# Side-chain preferences of a minibinder against acetyl-CoA carboxylase

Target sequence, from acetyl-CoA carboxylase: MEIKARMPGKVEAINVNVGDKVEKGQKVIVCEAMKMKNPIPSPCDGTVTAIKVVAGARINAGDVLLIIE

Starting minibinder, 92 residues: SSPMEIEELETMAKADLAMNKMMLSQILRKVGEGQKIEEVMKADAKGALAAVKKLMKRKAYREHAKDLEDLKIGLKFQLKEEAEVAAAKAAQ

Computed backbone of the complex, before any changes:
Amino acid sequence: MEIKARMPGKVEAINVNVGDKVEKGQKVIVCEAMKMKNPIPSPCDGTVTAIKVVAGARINAGDVLLIIE
Amino acid sequence: SSPMEIEELETMAKADLAMNKMMLSQILRKVGEGQKIEEVMKADAKGALAAVKKLMKRKAYREHAKDLEDLKIGLKFQLKEEAEVAAAKAAQ
């Protein structure tokens, strides 16, 4: 499951590491868009297998942020 | 996409719409057009996108042009995902 940016913005914080187990609804990354800090919940249970961004990175809608398997 | 992935994408699309409408409502309040918020909150993604495009043409919203452009991009992305989900469900 690819977790994608939903709109233009910036990565504010990454709350997980590769190898972490996550649950549906767990806040895995915080993005800033339109001056609002928007936590992104995991849509599923799984394990973080990749993180494609770093804190502070600018992102666009559709960019892959992390992968949960 | 698998059936499980489709359900997860639908959940994200509903959350996206709520967030995008909340952000549009904040812009409406800042410009003094809060009376339009109720209509916006009832809209689907296509209606919300149409509303954003109309606001982008108005002088009163010039100071919010960047935010409206970002919101337009987000709503277009959501509509693209909704179309992909619909196509995937039709293929089941």
């Amino acid at each position: 499951m690819e977790i994608k940016a939903r709109m233009p913005g910036k990565v504010e914080a990454i709350n997980v590491n590769v190898g972490d187990k996550v649950e549906k609804g767990q806040k895995v990354i915080v993005c800033e868009a339109m001056k609002m800090k928007n936590p992104i919940p995991s849509p599923c249970d799984g394990t973080v297998t990749a993180i494609k961004v770093v804190a502070g990175a600018r992102i666009n809608a559709g960019d892959v942020l992390l992968i949960i398997e | 996409s698998s059936p499980m992935e489709i359900e997860e994408l639908e959940t994200m699309a509903k959350a996206d719409l709520a967030m995008n409408k909340m952000m549009l409502s904040q812009i409406l309040r800042k410009v003094g057009e809060g009376q339009k918020i109720e209509e916006v909150m009832k809209a689907d993604a296509k209606g919300a996108l149409a509303a954003v495009k109309k606001l982008m043409k108005r002088k009163a919203y010039r100071e919010h042009a960047k935010d409206l452009e970002d919101l337009k991009i987000g709503l277009k992305f959501q509509l693209k995902e909704e179309a992909e989900v619909a196509a995937a469900k039709a293929a089941q």

The site on the target combined nonpolar side chains, notably Met7, Pro8, Met34, Met36 and Pro43, with the positively charged Arg6. The starting binder covered it with helices 1 and 4. Binder residues Asp16 and Glu81 formed salt bridges with the arginine, while Met12 and Phe77 lay against it. Binder residues Met23, Ile27, Asp67 and Leu71 gathered around target Met34.

All structures and outcomes were computed rather than measured, with changes in binding inferred from how a structure prediction model rated each interface. Each design was made from, and compared with, the best one so far, called the working design.

## Helix 1 and its partners

The first design changed binder glutamate 5 to tryptophan and aspartate 16 to glutamate, and was predicted to be strongly damaging. Trp5 rested against target Met1, which Glu5 had only grazed, and Glu16 kept the salt bridge to target Arg6. Binder Glu8 gained contact with target Lys24, but binder Met12 lost the arginine. The longer acid may have disturbed packing there, although the two swaps could not be judged separately.

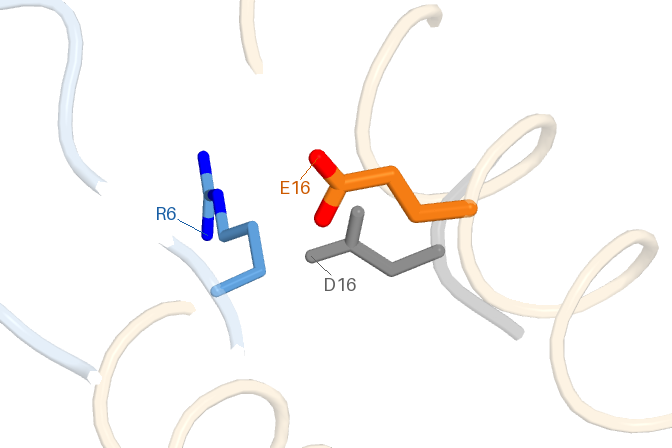
Aspartate 16 to glutamate beside target Arg6, with the old side chain in gray, the new one in orange and the target in blue. These views use one predicted model apiece and draw its polar contacts as dashes; the text follows the consensus of the predictions, so the two can differ.

Swapping binder methionine 12 to aspartate was predicted to be severely damaging. Met12 had touched target Arg6 and Pro43, whereas the variant could not be placed reliably on the target. Even with an arginine nearby, a short acid was apparently a poor substitute for a long nonpolar chain.

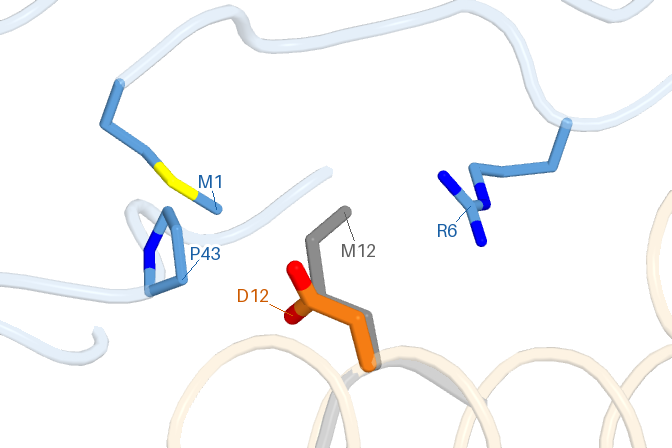
Methionine 12 to aspartate, laid onto the earlier design's pose, with target Met1, Arg6 and Pro43.

Binder methionine 23 to phenylalanine, combined with aspartate 67 to threonine, was also predicted to be highly damaging. Met23 had fitted among target Met7, Met34 and Met36, and Asp67 had adjoined the same Met34. No dependable binding arrangement emerged. A rigid ring may have fitted poorly where methionine could bend, or threonine may have weakened helix 4.

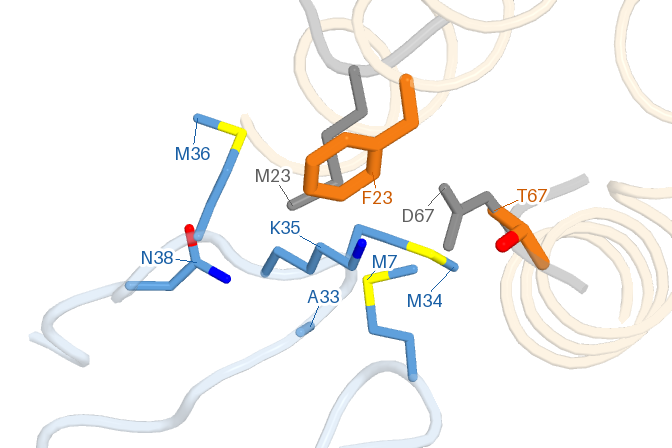
Methionine 23 to phenylalanine and aspartate 67 to threonine, near target Met7, Met34 and Met36.

## Helix 4 and the surroundings of target Arg6

Changing binder aspartate 67 to isoleucine and phenylalanine 77 to glutamate was predicted to be strongly damaging. Asp67 had contacted target Met34, while the Phe77 ring had spanned target Lys4, Arg6, Ala61 and Gly62. The variant's position was uncertain. Replacing a broad ring with a charge that is costly to bury was a plausible cause, but was not tested alone.

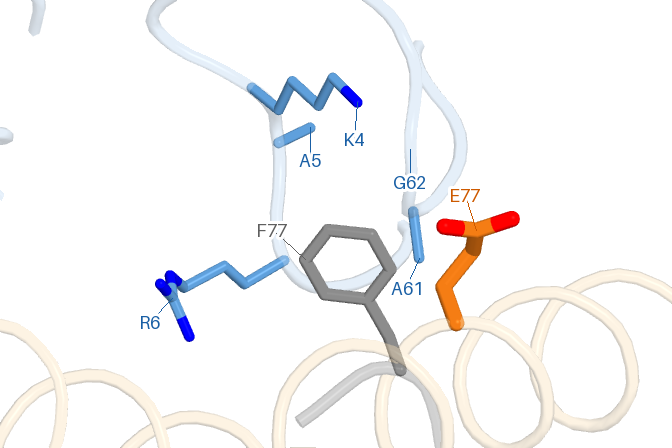
Phenylalanine 77 to glutamate among target Lys4, Arg6, Ala61 and Gly62.

The single swap of binder phenylalanine 77 to tyrosine was predicted to be damaging. Tyr77 stayed against target Arg6, Ala61 and Gly62 but no longer met Lys4, and binder Met12 lost its contact with the arginine. Since tyrosine adds only a hydroxyl, this surface seemed to prefer a ring without a polar tip.

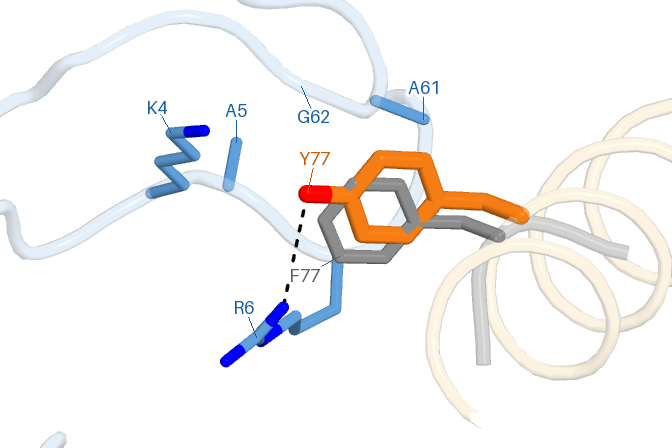
Phenylalanine 77 to tyrosine among target Lys4, Arg6, Ala61 and Gly62.

A design pairing binder isoleucine 73 to methionine with glutamate 81 to glutamine was predicted to be very damaging. Ile73 had sat on target Pro8, whereas Met73 only brushed target Ala61, and neutral Gln81 gave up the salt bridge to target Arg6. The binder shifted, gaining contacts with target Met7 while its Leu9 and Asp67 left target Met1 and Met34, respectively. Both swaps may have loosened the anchoring of helix 4.

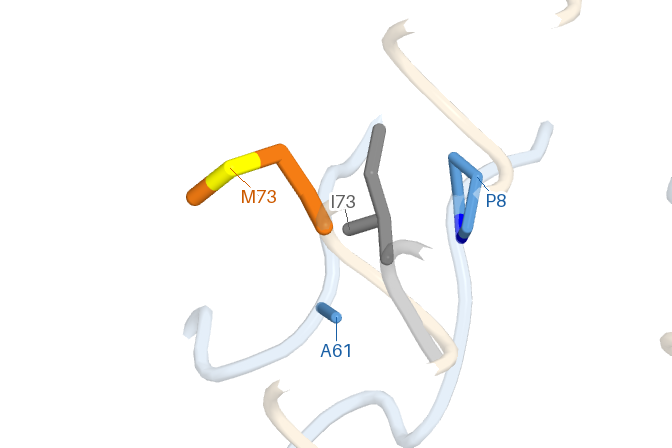
Isoleucine 73 to methionine, with target Pro8 and Ala61.

On its own, binder glutamate 81 to isoleucine was predicted to be damaging. The salt bridge to target Arg6 disappeared, and Ile81 found no lasting partner. Elsewhere the binder gained contacts with target Lys24 and Met36 but lost others with Met1 and Lys4. This suggested that the negative charge at position 81 was useful.

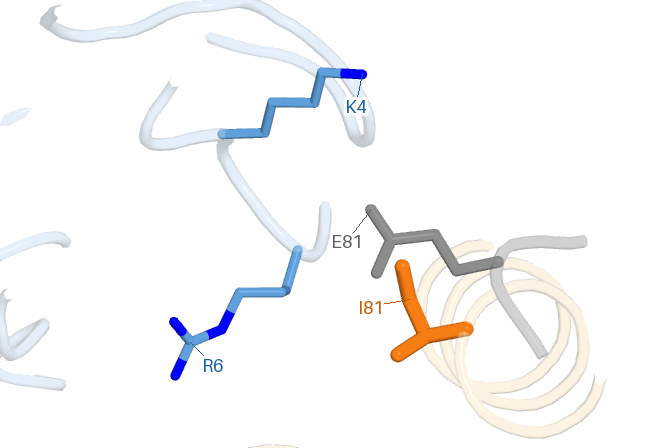
Glutamate 81 to isoleucine, with target Lys4 and Arg6.

Binder glutamate 8 to proline and phenylalanine 77 to isoleucine were together predicted to be severely damaging. Glu8 had lain against target Pro43 and Cys44, and Phe77 against the patch around target Arg6, but the new complex was too uncertain to interpret. Proline, lacking a backbone amide hydrogen, could have disrupted helix 1, and isoleucine could not offer a flat aromatic face.

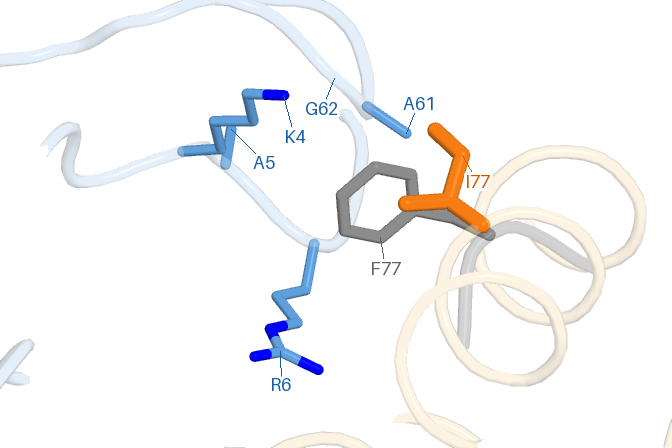
Phenylalanine 77 to isoleucine among target Lys4, Arg6, Ala61 and Gly62.

The next design took binder leucine 71 to tyrosine and glutamate 81 to tryptophan, a pair predicted to be highly damaging. It replaced a neighbour of target Met34 and a charge partner of target Arg6, and yielded no trustworthy placement. Crowding by the large rings may have compounded the loss of the salt bridge.

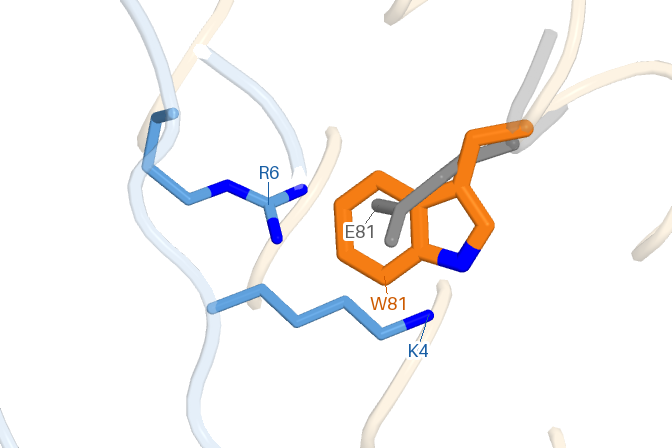
Glutamate 81 to tryptophan, laid onto the earlier design's pose, with target Lys4 and Arg6.

Swapping binder aspartate 16 to serine and phenylalanine 77 to valine was predicted to be strongly damaging. Both original residues had engaged target Arg6, and the variant found no convincing position. The smaller side chains probably deprived the arginine of charge pairing and nonpolar cover at once.

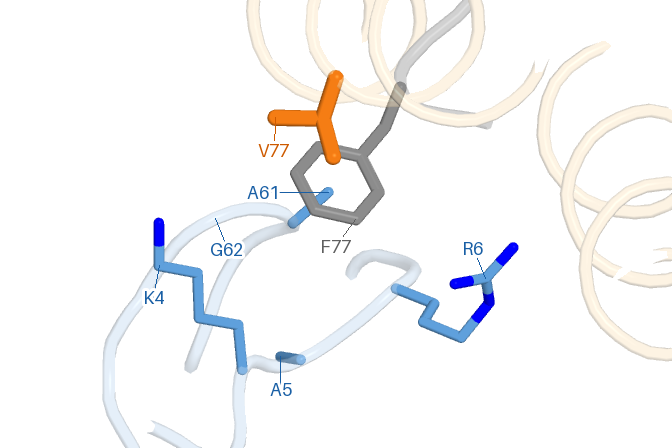
Phenylalanine 77 to valine among target Lys4, Arg6, Ala61 and Gly62.

## Contacts with target Pro43, Asn38 and Met34

Binder methionine 12 to glutamate was predicted to be very damaging. The contacts of Met12 with target Arg6 and Pro43 gave way to an ill-defined complex. Glutamate is closer to methionine in length than aspartate is, so the two results together pointed to charge or lost nonpolar surface more than to reach.

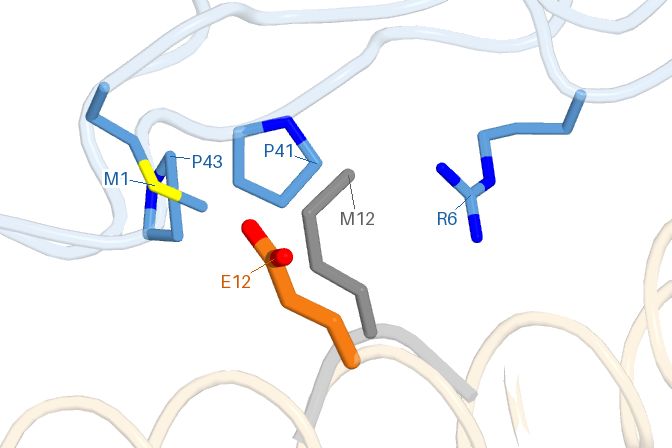
Methionine 12 to glutamate, laid onto the earlier design's pose, with target Met1, Arg6, Pro41 and Pro43.

Changing binder methionine 19 to valine and leucine 71 to aspartate was predicted to be severely damaging. Met19 had reached target Asn38 and Leu71 had covered target Met34, but no new contacts could be assigned with confidence. An acid beside methionine was probably unfavorable, and valine, which is shorter and less suited to helices, may have added to the cost.

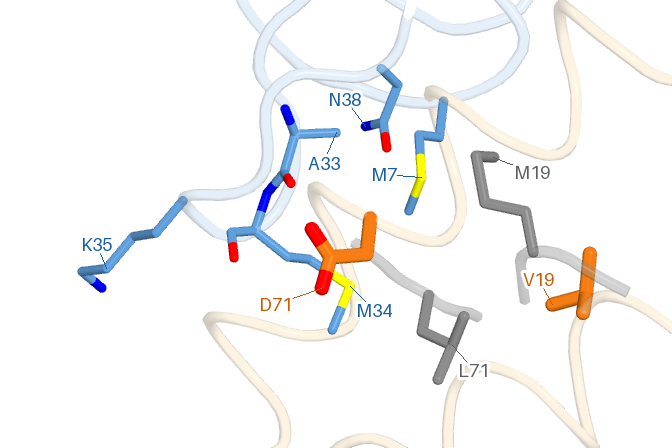
Methionine 19 to valine and leucine 71 to aspartate, laid onto the earlier design's pose, near target Met7, Met34 and Asn38.

## The binder's N-terminal end and the target's methionine patch

Binder glutamate 5 to aspartate, together with aspartate 67 to asparagine, was predicted to be advantageous. Where Glu5 had skimmed target Met1, Asp5 lay against target Lys24 and formed a salt bridge with it. Asn67 kept the contact with target Met34 while shedding a charge. Binder Glu8 also reached the lysine and binder Met12 traded target Arg6 for Pro41, although binder Leu9 and Asp16 lost their packing with target Met1 and Arg6, respectively. Either the new ion pair or the neutral amide could have explained the gain. Both swaps entered the working design.

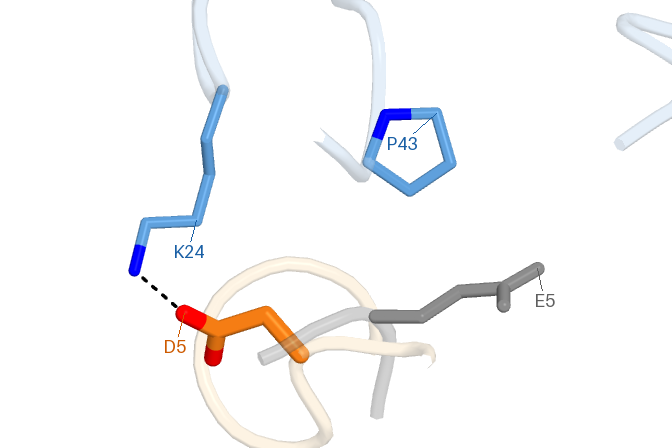
Glutamate 5 to aspartate, with the old binder laid onto the new pose, beside target Lys24 and Pro43.

On that background, binder asparagine 20 to phenylalanine was predicted to be advantageous. Asn20 had scarcely reached target Met7, whereas Phe20 pressed against both Met7 and Arg6, and binder Asp16 again lay close along the arginine. The ring probably filled space that the small polar amide had left open beside a nonpolar surface. This swap, made alone, was carried forward.

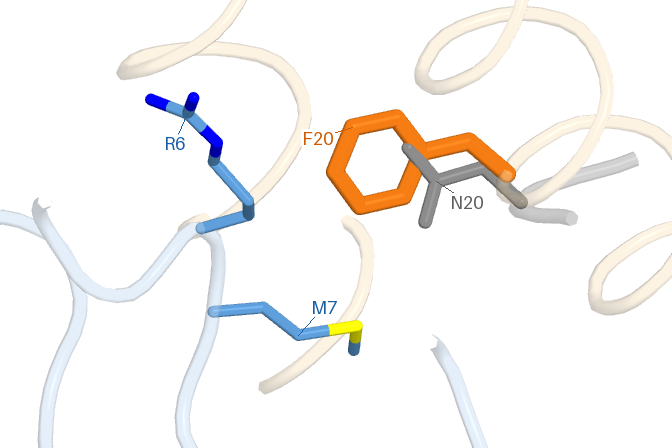
Asparagine 20 to phenylalanine, with target Arg6 and Met7.

Binder aspartate 5 to methionine, together with methionine 19 to tyrosine, was predicted to be strongly damaging. Tyr19 kept target Asn38, touched target Met36 and hydrogen-bonded to its backbone. Met5 exchanged the salt bridge with target Lys24 for contact with target Met1. Binder Leu9 likewise turned from target Pro43 to Met1, and binder Met12 left target Pro41. The lost ion pair may have outweighed the new hydrogen bond, or the tyrosine may itself have displaced helix 1.

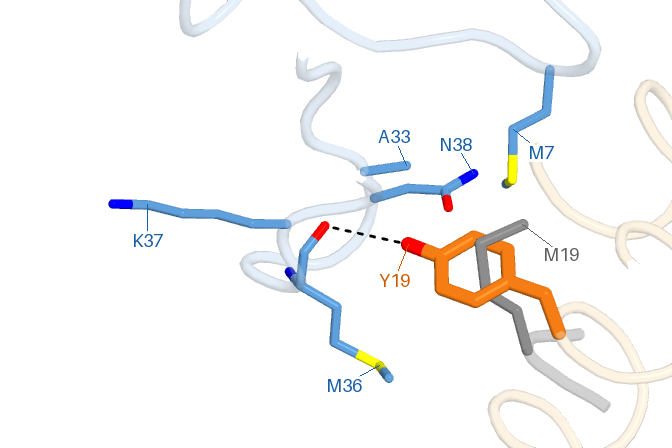
Methionine 19 to tyrosine, near target Met7, Met36 and Asn38.

Swapping binder isoleucine 27 to phenylalanine and aspartate 70 to tryptophan was predicted to be highly damaging. Phe27 failed to maintain the contact with target Met34, while Trp70 sat on target Pro8 as aspartate had. Binder Met19 gained target Arg6, but binder Asp5 and Glu8 both parted from target Lys24, breaking the salt bridge. The added bulk seemed to disturb distant contacts.

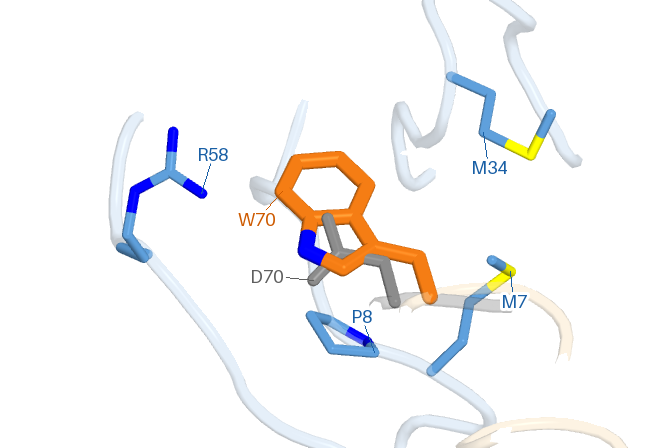
Aspartate 70 to tryptophan, with target Met7, Pro8, Met34 and Arg58.

A design changing binder glutamate 8 to tyrosine and alanine 13 to histidine was predicted to be advantageous. Glu8 had touched target Lys24 and Pro43, whereas Tyr8 lay against target Pro41 and Pro43 and hydrogen-bonded to the Pro41 backbone. His13 lightly touched target Arg6, where alanine had made no stable contact. Binder Met12 regained the arginine, although it and binder Leu9 left target Pro43, and binder Asp5 lost its packing with target Lys24. Aromatic rings pair well with prolines, making Tyr8 a plausible contributor, but neither swap was isolated. Both were kept.

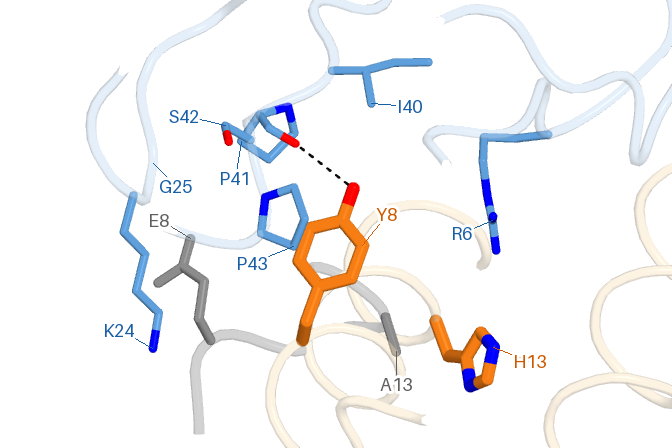
Glutamate 8 to tyrosine and alanine 13 to histidine, near target Arg6, Lys24, Pro41 and Pro43.

## The interface as a whole

The best design overall carried Asp5, Tyr8, His13, Phe20 and Asn67. Relative to the start, this combination was predicted to be strongly advantageous, and its interface was modelled with confidence.

Final sequence: SSPMDIEYLETMHKADLAMFKMMLSQILRKVGEGQKIEEVMKADAKGALAAVKKLMKRKAYREHAKNLEDLKIGLKFQLKEEAEVAAAKAAQ

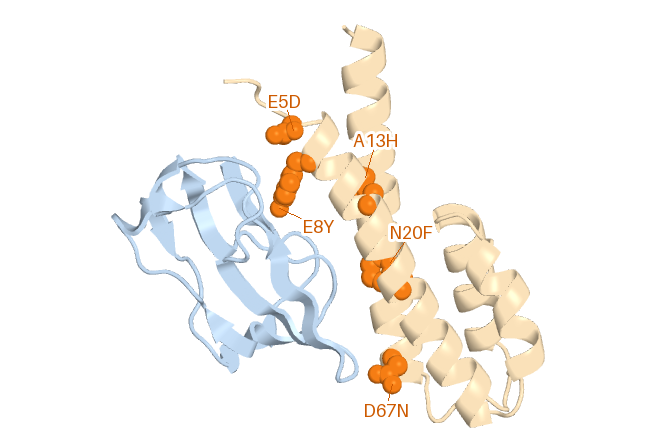
The final complex, with the target in pale blue, the binder in pale orange and the side chains that differ from the start as orange spheres.

The predictions favored a binder that surrounded target Arg6 with both charge and nonpolar surface: acids at positions 16 and 81, methionine at 12 and phenylalanine at 77. They also favored phenylalanine at binder position 20, against target Met7. Binder Met23, Ile27, Leu71 and neutral Asn67 enclosed target Met34, binder Met19 met target Asn38, and binder Asp70 and Ile73 covered target Pro8, although these positions were varied only in pairs. Paired swaps similarly supported tyrosine at binder position 8, beside target Pro41 and Pro43, and an acid near target Lys24, whose salt bridge in the final complex came from binder Glu7.

The clearest things to avoid in the binder, according to the predictions, were an acid at position 12, a hydroxyl on the ring at 77 and loss of the charge at 81. Designs with new aromatic residues at 5, 19, 23, 27, 70 or 71 also fared poorly, always alongside another swap. Added bulk was most clearly favored where a small polar side chain had fallen just short of a nonpolar part of the target.